# Mutating a minibinder against a bacterial thioesterase

The target is a bacterial acyl-CoA thioesterase of the YbgC/FadM family: MYRVRIYYKDTDMGGVVYYGNYLRFFEAARTEFLRDLGADLTRWMKEGITFVVVRAEVDYLASARYDDLLAVETTCAALSGARFDLSYRVVREGDGRLMVTGMTRMAAVGRTGRPVRIPEEVRKALEEAMGDR

The starting design is a 92-residue minibinder: GVILETEVILRRGDKTLEFIIPYFPDDDDDDEYEVKAKVSLNGKPPKEFKAKRKPGLAYEIVNDGDLMDFVYEFDEEDREEAERILREFFRR

The site centres on a stretch of target strand from Val52 to Tyr60, which includes positive Arg55 and negative Glu57 and Asp59. The binder's first strand pairs with it through backbone hydrogen bonds, while the binder's first and third helices reach the region around target Tyr19 and Leu23.

Every structure and binding effect described here is computed, not measured. Each variant is made from the working design, the best so far, and replaces it only if predicted to bind more tightly.

## 1. V2A and L57F

V2A and L57F leave the modelled interaction about the same. Binder Val2, in the opening loop, loses its contact with target Gly113, and position 57, in the first helix, lets go of target Val53. Both contacts seem dispensable.

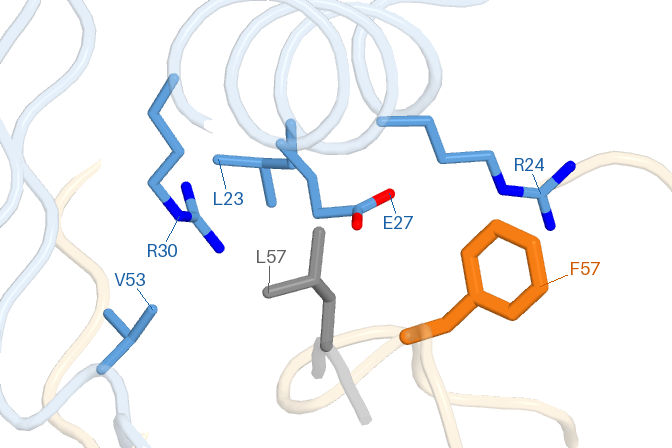
L57F, with the old side chain gray, the new one orange, and target Leu23, Arg24, Glu27, Arg30 and Val53 blue. Here and below, any dashes link polar atoms that lie close in one sampled model; the text counts only contacts that most of the models share.

## 2. R87K and E88K

With R87K and E88K in the third helix, the binder is predicted to bind more weakly. Its Lys87 now grazes target Tyr18, and position 88 goes from light contact to packing and backbone hydrogen bonding with target Tyr19. These added contacts do not explain the loss.

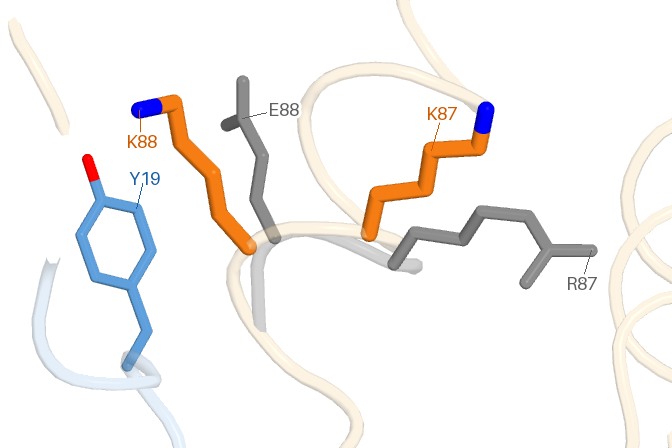
E88K and R87K with target Tyr19.

## 3. R11L and R91Q

R11L and R91Q make the modelled interaction much weaker, leaving no reliable pose. Binder Arg11, on the first strand, had formed salt bridges with target Glu57 and Asp59, while binder Arg91, in the third helix, lay against target Tyr18. Leucine cannot pair with acids, a plausible cause, though neither mutation is tested alone.

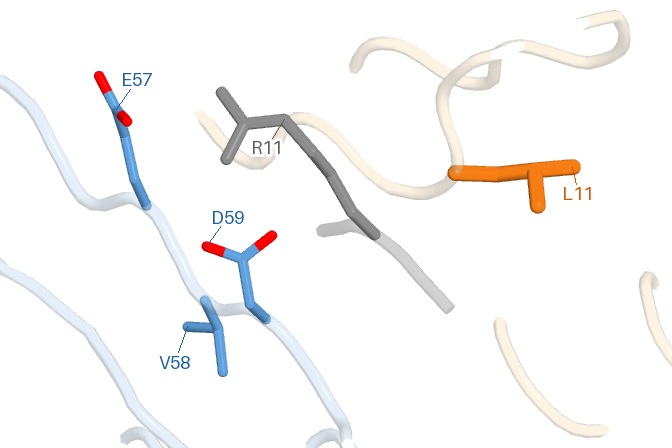
R11L laid onto the earlier pose, with target Glu57, Val58 and Asp59.

## 4. L4I and I9F

Predicted binding holds steady with L4I and I9F. The binder's Ile4 sits closer to target Val109 and Gly113, and its Phe9 keeps the strand's hydrogen bonds while covering target Arg55 as well as Glu57. Binder Leu10 trades target Tyr60 for Leu23. The new packing brings no net benefit.

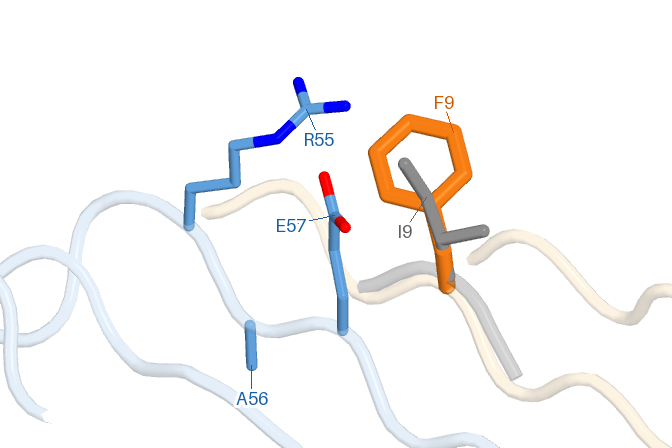
I9F with target Arg55, Ala56 and Glu57.

## 5. E5L and F89I

After E5L and F89I, the modelled interaction gets weaker. Binder strand position 5 only brushes target Val54 either way. In the third helix, Phe89 had rested on target Tyr19 and Tyr60; isoleucine holds neither, and the pose shifts. Losing that aromatic packing may be the cost.

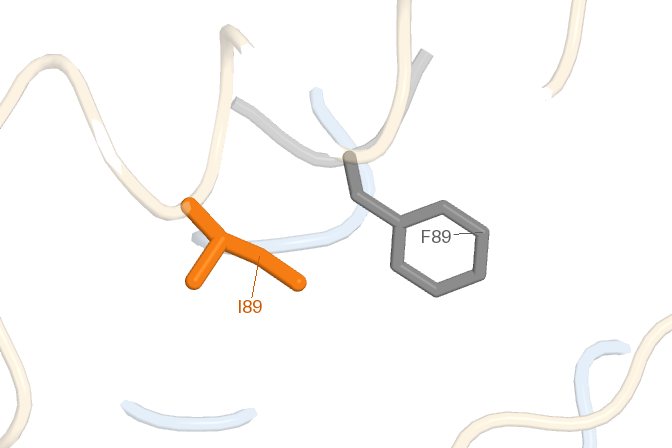
F89I, with the old binder laid onto the new pose.

## 6. E5M and I9W

The variant with E5M and I9W is predicted to bind more weakly. Binder Met5 still skims target Val54, and binder Trp9 keeps the strand pairing and adds target Arg55, as phenylalanine did in variant 4. The contacts offer no clear reason for the decline.

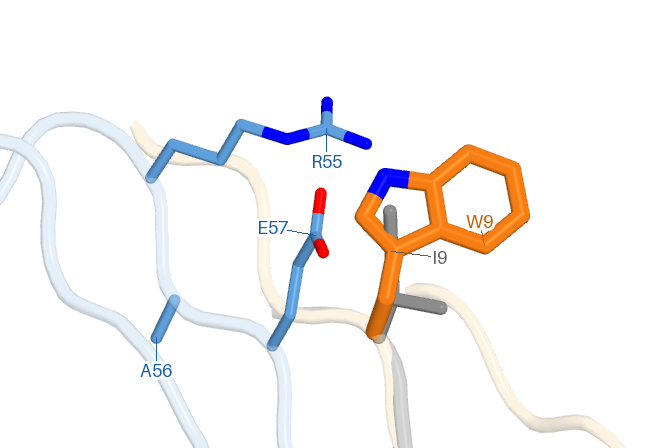
I9W with target Arg55, Ala56 and Glu57.

## 7. R11H and L57F

R11H and L57F weaken the modelled interaction. Binder His11 keeps the backbone pairing and hydrogen-bonds to target Glu57, but the salt bridges disappear. Binder Phe57 here touches target Leu23 as well as Val53. Since L57F was tolerated in variant 1, suspicion falls on the mostly uncharged histidine.

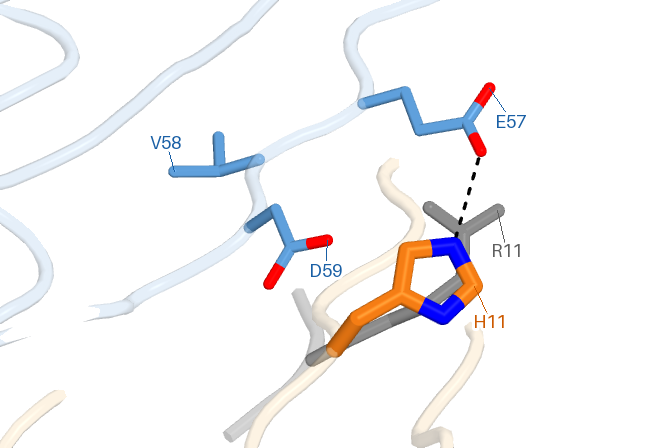
R11H with target Glu57, Val58 and Asp59.

## 8. E7K and F89I

Combining E7K and F89I gives weaker predicted binding. On the binder's strand, Glu7 had formed a salt bridge with target Arg55; lysine keeps the backbone bonds but brings like charges together. Binder Ile89 retains target Tyr19 and loses Tyr60. Either mutation could contribute.

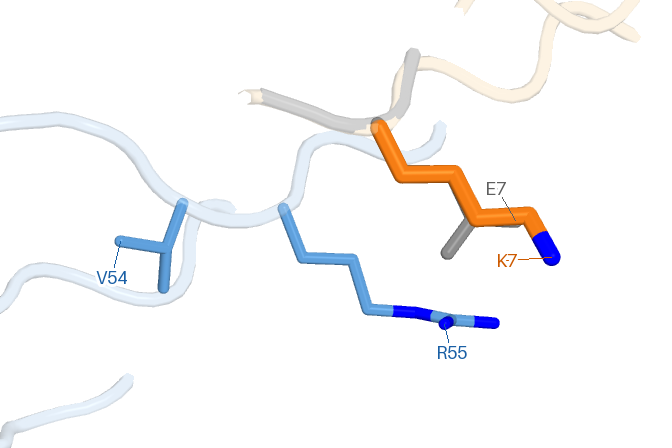
E7K with target Val54 and Arg55.

## 9. Y23L and R91K

Y23L and R91K make little difference to predicted binding. Binder loop position 23 still rests on target Val52, and position 91 on target Tyr18. Leucine apparently supplies enough nonpolar surface, and lysine resembles arginine in being long and positive.

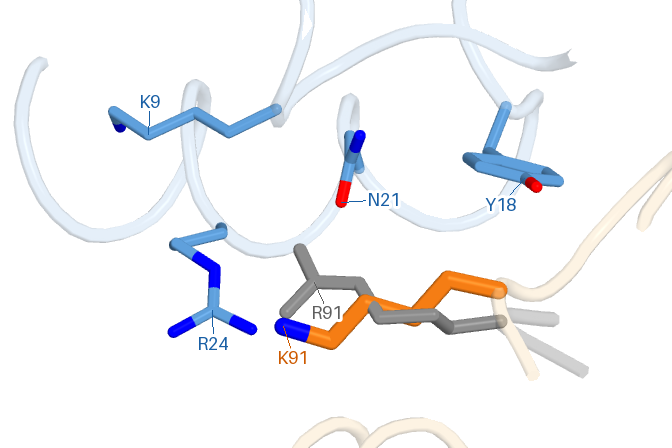
R91K with target Lys9, Tyr18, Asn21 and Arg24.

## 10. L4Q, E88D and F90A

With L4Q, E88D and F90A, the modelled interaction is about as strong as before. The pose shifts: binder position 4 gives up its faint contacts, and position 88 grazes target Gly20 and Arg24 instead of Tyr18 and Tyr19. Position 90, in the third helix, has no lasting contact before or after.

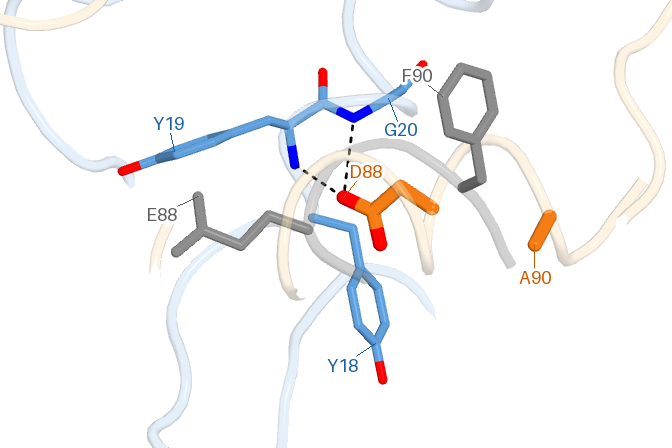
E88D and F90A with target Tyr18, Tyr19 and Gly20, the old binder laid onto the new pose.

## 11. R12L, R87H and F90M

R12L, R87H and F90M leave predicted binding essentially unchanged. On the binder's strand, Leu12 keeps target Tyr19 but loses Tyr60, while helix positions 87 and 90 stay off the target. Position 12 does not appear to need its charge here.

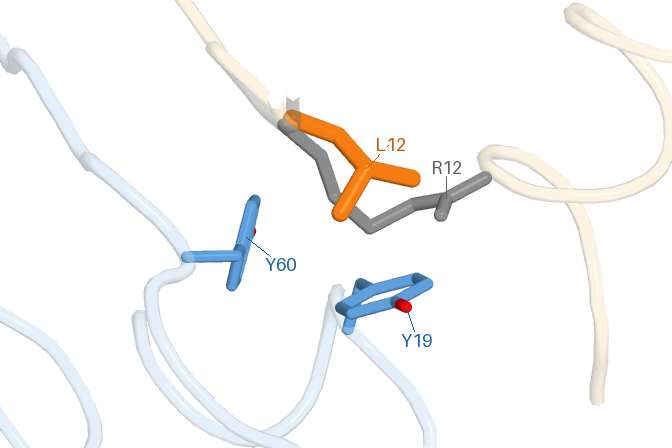
R12L with target Tyr19 and Tyr60.

## 12. L10N and E60W

Given L10N and E60W, the binder is predicted to bind far more weakly, and its placement becomes uncertain. Its strand residue Leu10 had nestled against target Val58 and Tyr60, a nonpolar patch ill suited to asparagine. Its first-helix Glu60 had only grazed target Arg24, but a bulky tryptophan there may also do harm.

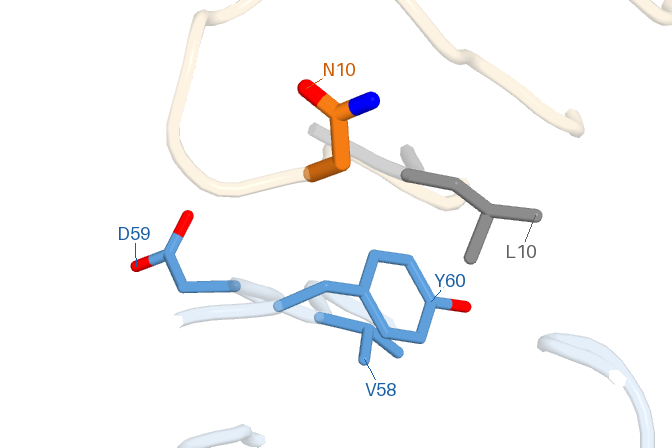
L10N with target Val58, Asp59 and Tyr60.

## 13. L4Q and F90A

With L4Q and F90A, the modelled interaction gets stronger, and this becomes the working design. The binder's Gln4 drops leucine's faint contacts, while its Ala90 settles on target Tyr19 in a shifted pose. Binder Ile3, Thr6 and Val62 gain packing on target Pro115, Val54 and Val53, respectively. A smaller side chain may let the helix approach. Variant 10 differs only by E88D, which apparently cancels the benefit.

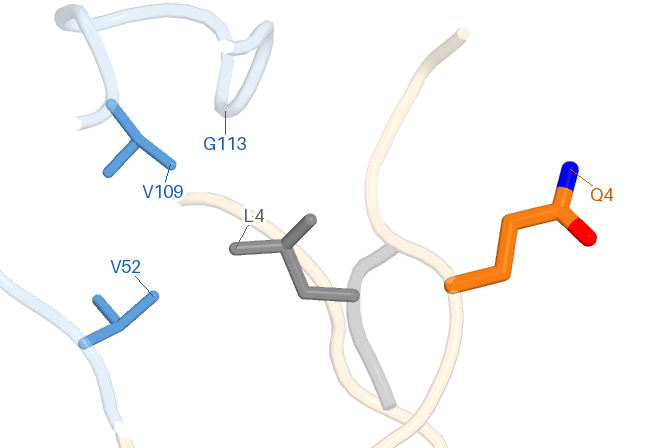
L4Q with target Val52, Val109 and Gly113.

## 14. V8I, Y23F and R92N

Predicted binding stays level after V8I, Y23F and R92N. Binder strand position 8 still brushes target Leu23 and Ala56, and binder Phe23 holds target Val52 without a hydroxyl. The binder's terminal Asn92 removes a like charge near target Arg65, a relief perhaps offset by lost packing on target Val54 and Glu27.

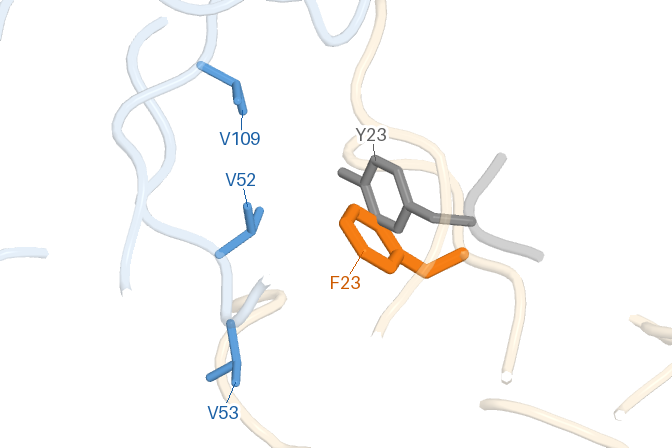
Y23F with target Val52, Val53 and Val109.

## 15. D69E, D75P and F89L

The variant carrying D69E, D75P and F89L is predicted to bind more tightly, so all are carried forward. Binder Leu89 keeps target Tyr60 but releases Tyr19, which binder Leu10 picks up as the pose shifts. Binder Arg12 moves its hydrogen bond from target Tyr19 to Ser63. The binder's Glu69 (second helix) and Pro75 (a loop) remain out of contact but could influence its shape, so credit cannot be assigned.

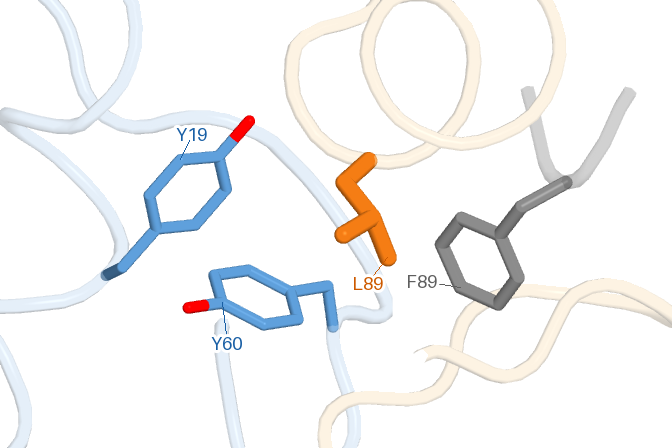
F89L with target Tyr19 and Tyr60, the old binder laid onto the new pose.

## 16. V8I and L86F

V8I and L86F sharply weaken the modelled interaction. Binder Ile8 presses closer to target Leu23, but third-helix position 86 loses target Tyr19, as does binder Phe70, in an altered pose. V8I was tolerated in variant 14, on an earlier working design, so an oversized Phe86 is the likelier cause.

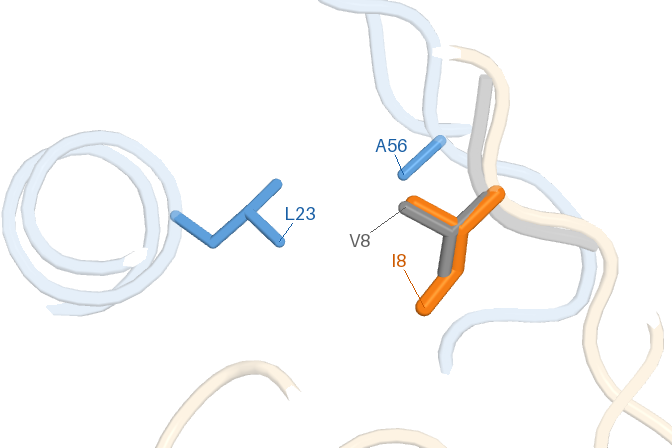
V8I with target Leu23 and Ala56.

## 17. E7Q and L67R

Predicted binding with E7Q and L67R is far weaker. Binder Gln7 offers target Arg55 a hydrogen bond in place of a salt bridge. The pose moves, and binder loop position 67 skims target Glu27 instead of Gly14. Together with variant 8, this suggests that the negative charge matters, though L67R may share the blame.

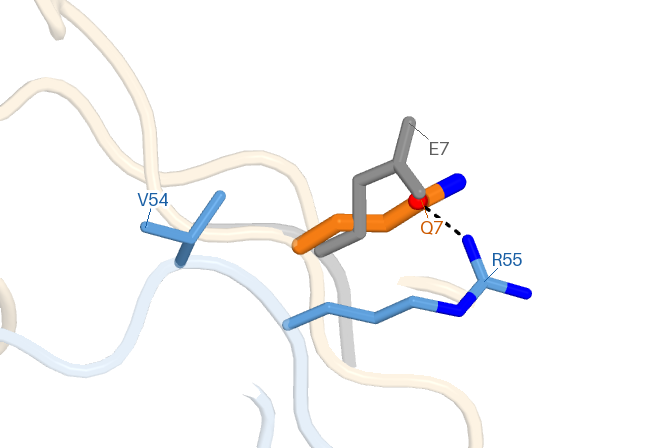
E7Q with target Val54 and Arg55.

## 18. D64K and R92K

D64K and R92K strengthen the modelled interaction and join the working design. Binder Lys64, in the first helix, newly brushes target Gly20 and Arg24. Position 92 leaves target Arg65 and makes a backbone hydrogen bond with target Ser63, perhaps easing repulsion. In the shifted pose, binder Asn63 engages target Glu27 and Arg30, while the opening loop releases target Gly113 and Pro115.

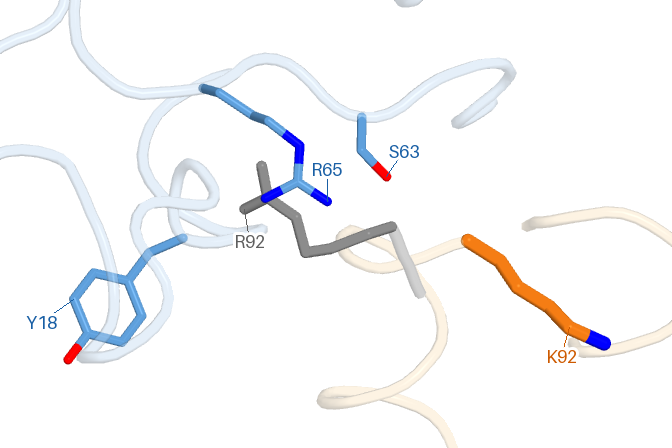
R92K with target Tyr18, Ser63 and Arg65.

## 19. N63H, L86Y and R91K

After N63H, L86Y and R91K, the modelled interaction gets much weaker. Binder His63 loses the hydrogen bond to target Arg30, and binder Lys91 loses the salt bridge that arginine by now makes with target Asp12. Binder Tyr86 still contacts target Tyr19. The lost polar bonds may explain the drop: R91K was tolerated in variant 9, before that bridge existed.

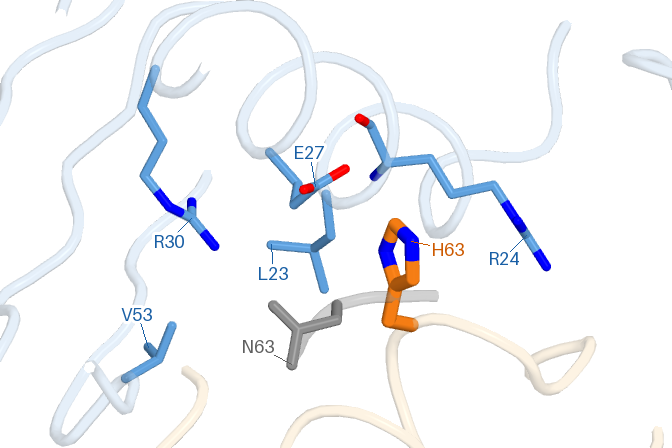
N63H with target Leu23, Arg24, Glu27, Arg30 and Val53.

## What this target wants from a binder

The best design is variant 18, predicted to bind far more tightly than the start, with a confidently modelled interface. It carries L4Q, D64K, D69E, D75P, F89L, F90A and R92K.

Its sequence is: GVIQETEVILRRGDKTLEFIIPYFPDDDDDDEYEVKAKVSLNGKPPKEFKAKRKPGLAYEIVNKGDLMEFVYEFPEEDREEAERILRELARK

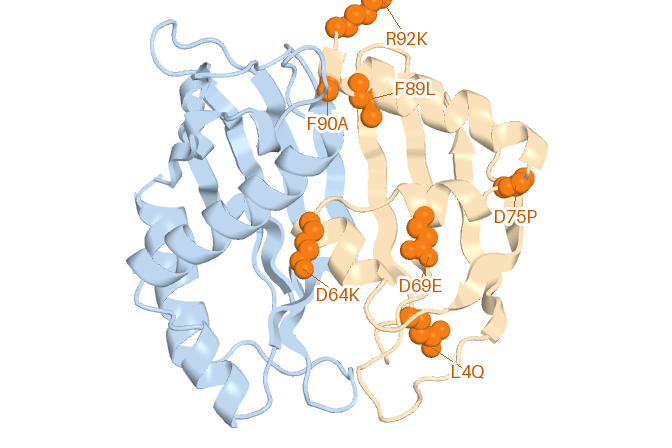
The final complex, with the target pale blue, the binder pale orange and the mutated side chains as orange spheres.

The predictions favor a binder strand paired along target Val54 to Tyr60, with side chains matching their neighbours: negative Glu7 for target Arg55, nonpolar Leu10 for target Val58 and Tyr60, and positive Arg11 for target Glu57 and Asp59. Over target Tyr19 and Tyr60, they favor modest aliphatic side chains, as in binder Leu86, Leu89 and Ala90. Binder Asn63 and Arg91 supply polar partners for target Arg30 and Asp12.

Because mutations came in groups, the warnings are inferences. The predictions disfavor removing the charge at binder position 7 or 11, a polar residue at 10, an aromatic ring at 86 and isoleucine at 89. Extra bulk at 9 brings no predicted gain, and a mutation tolerated in one pose may prove costly in another.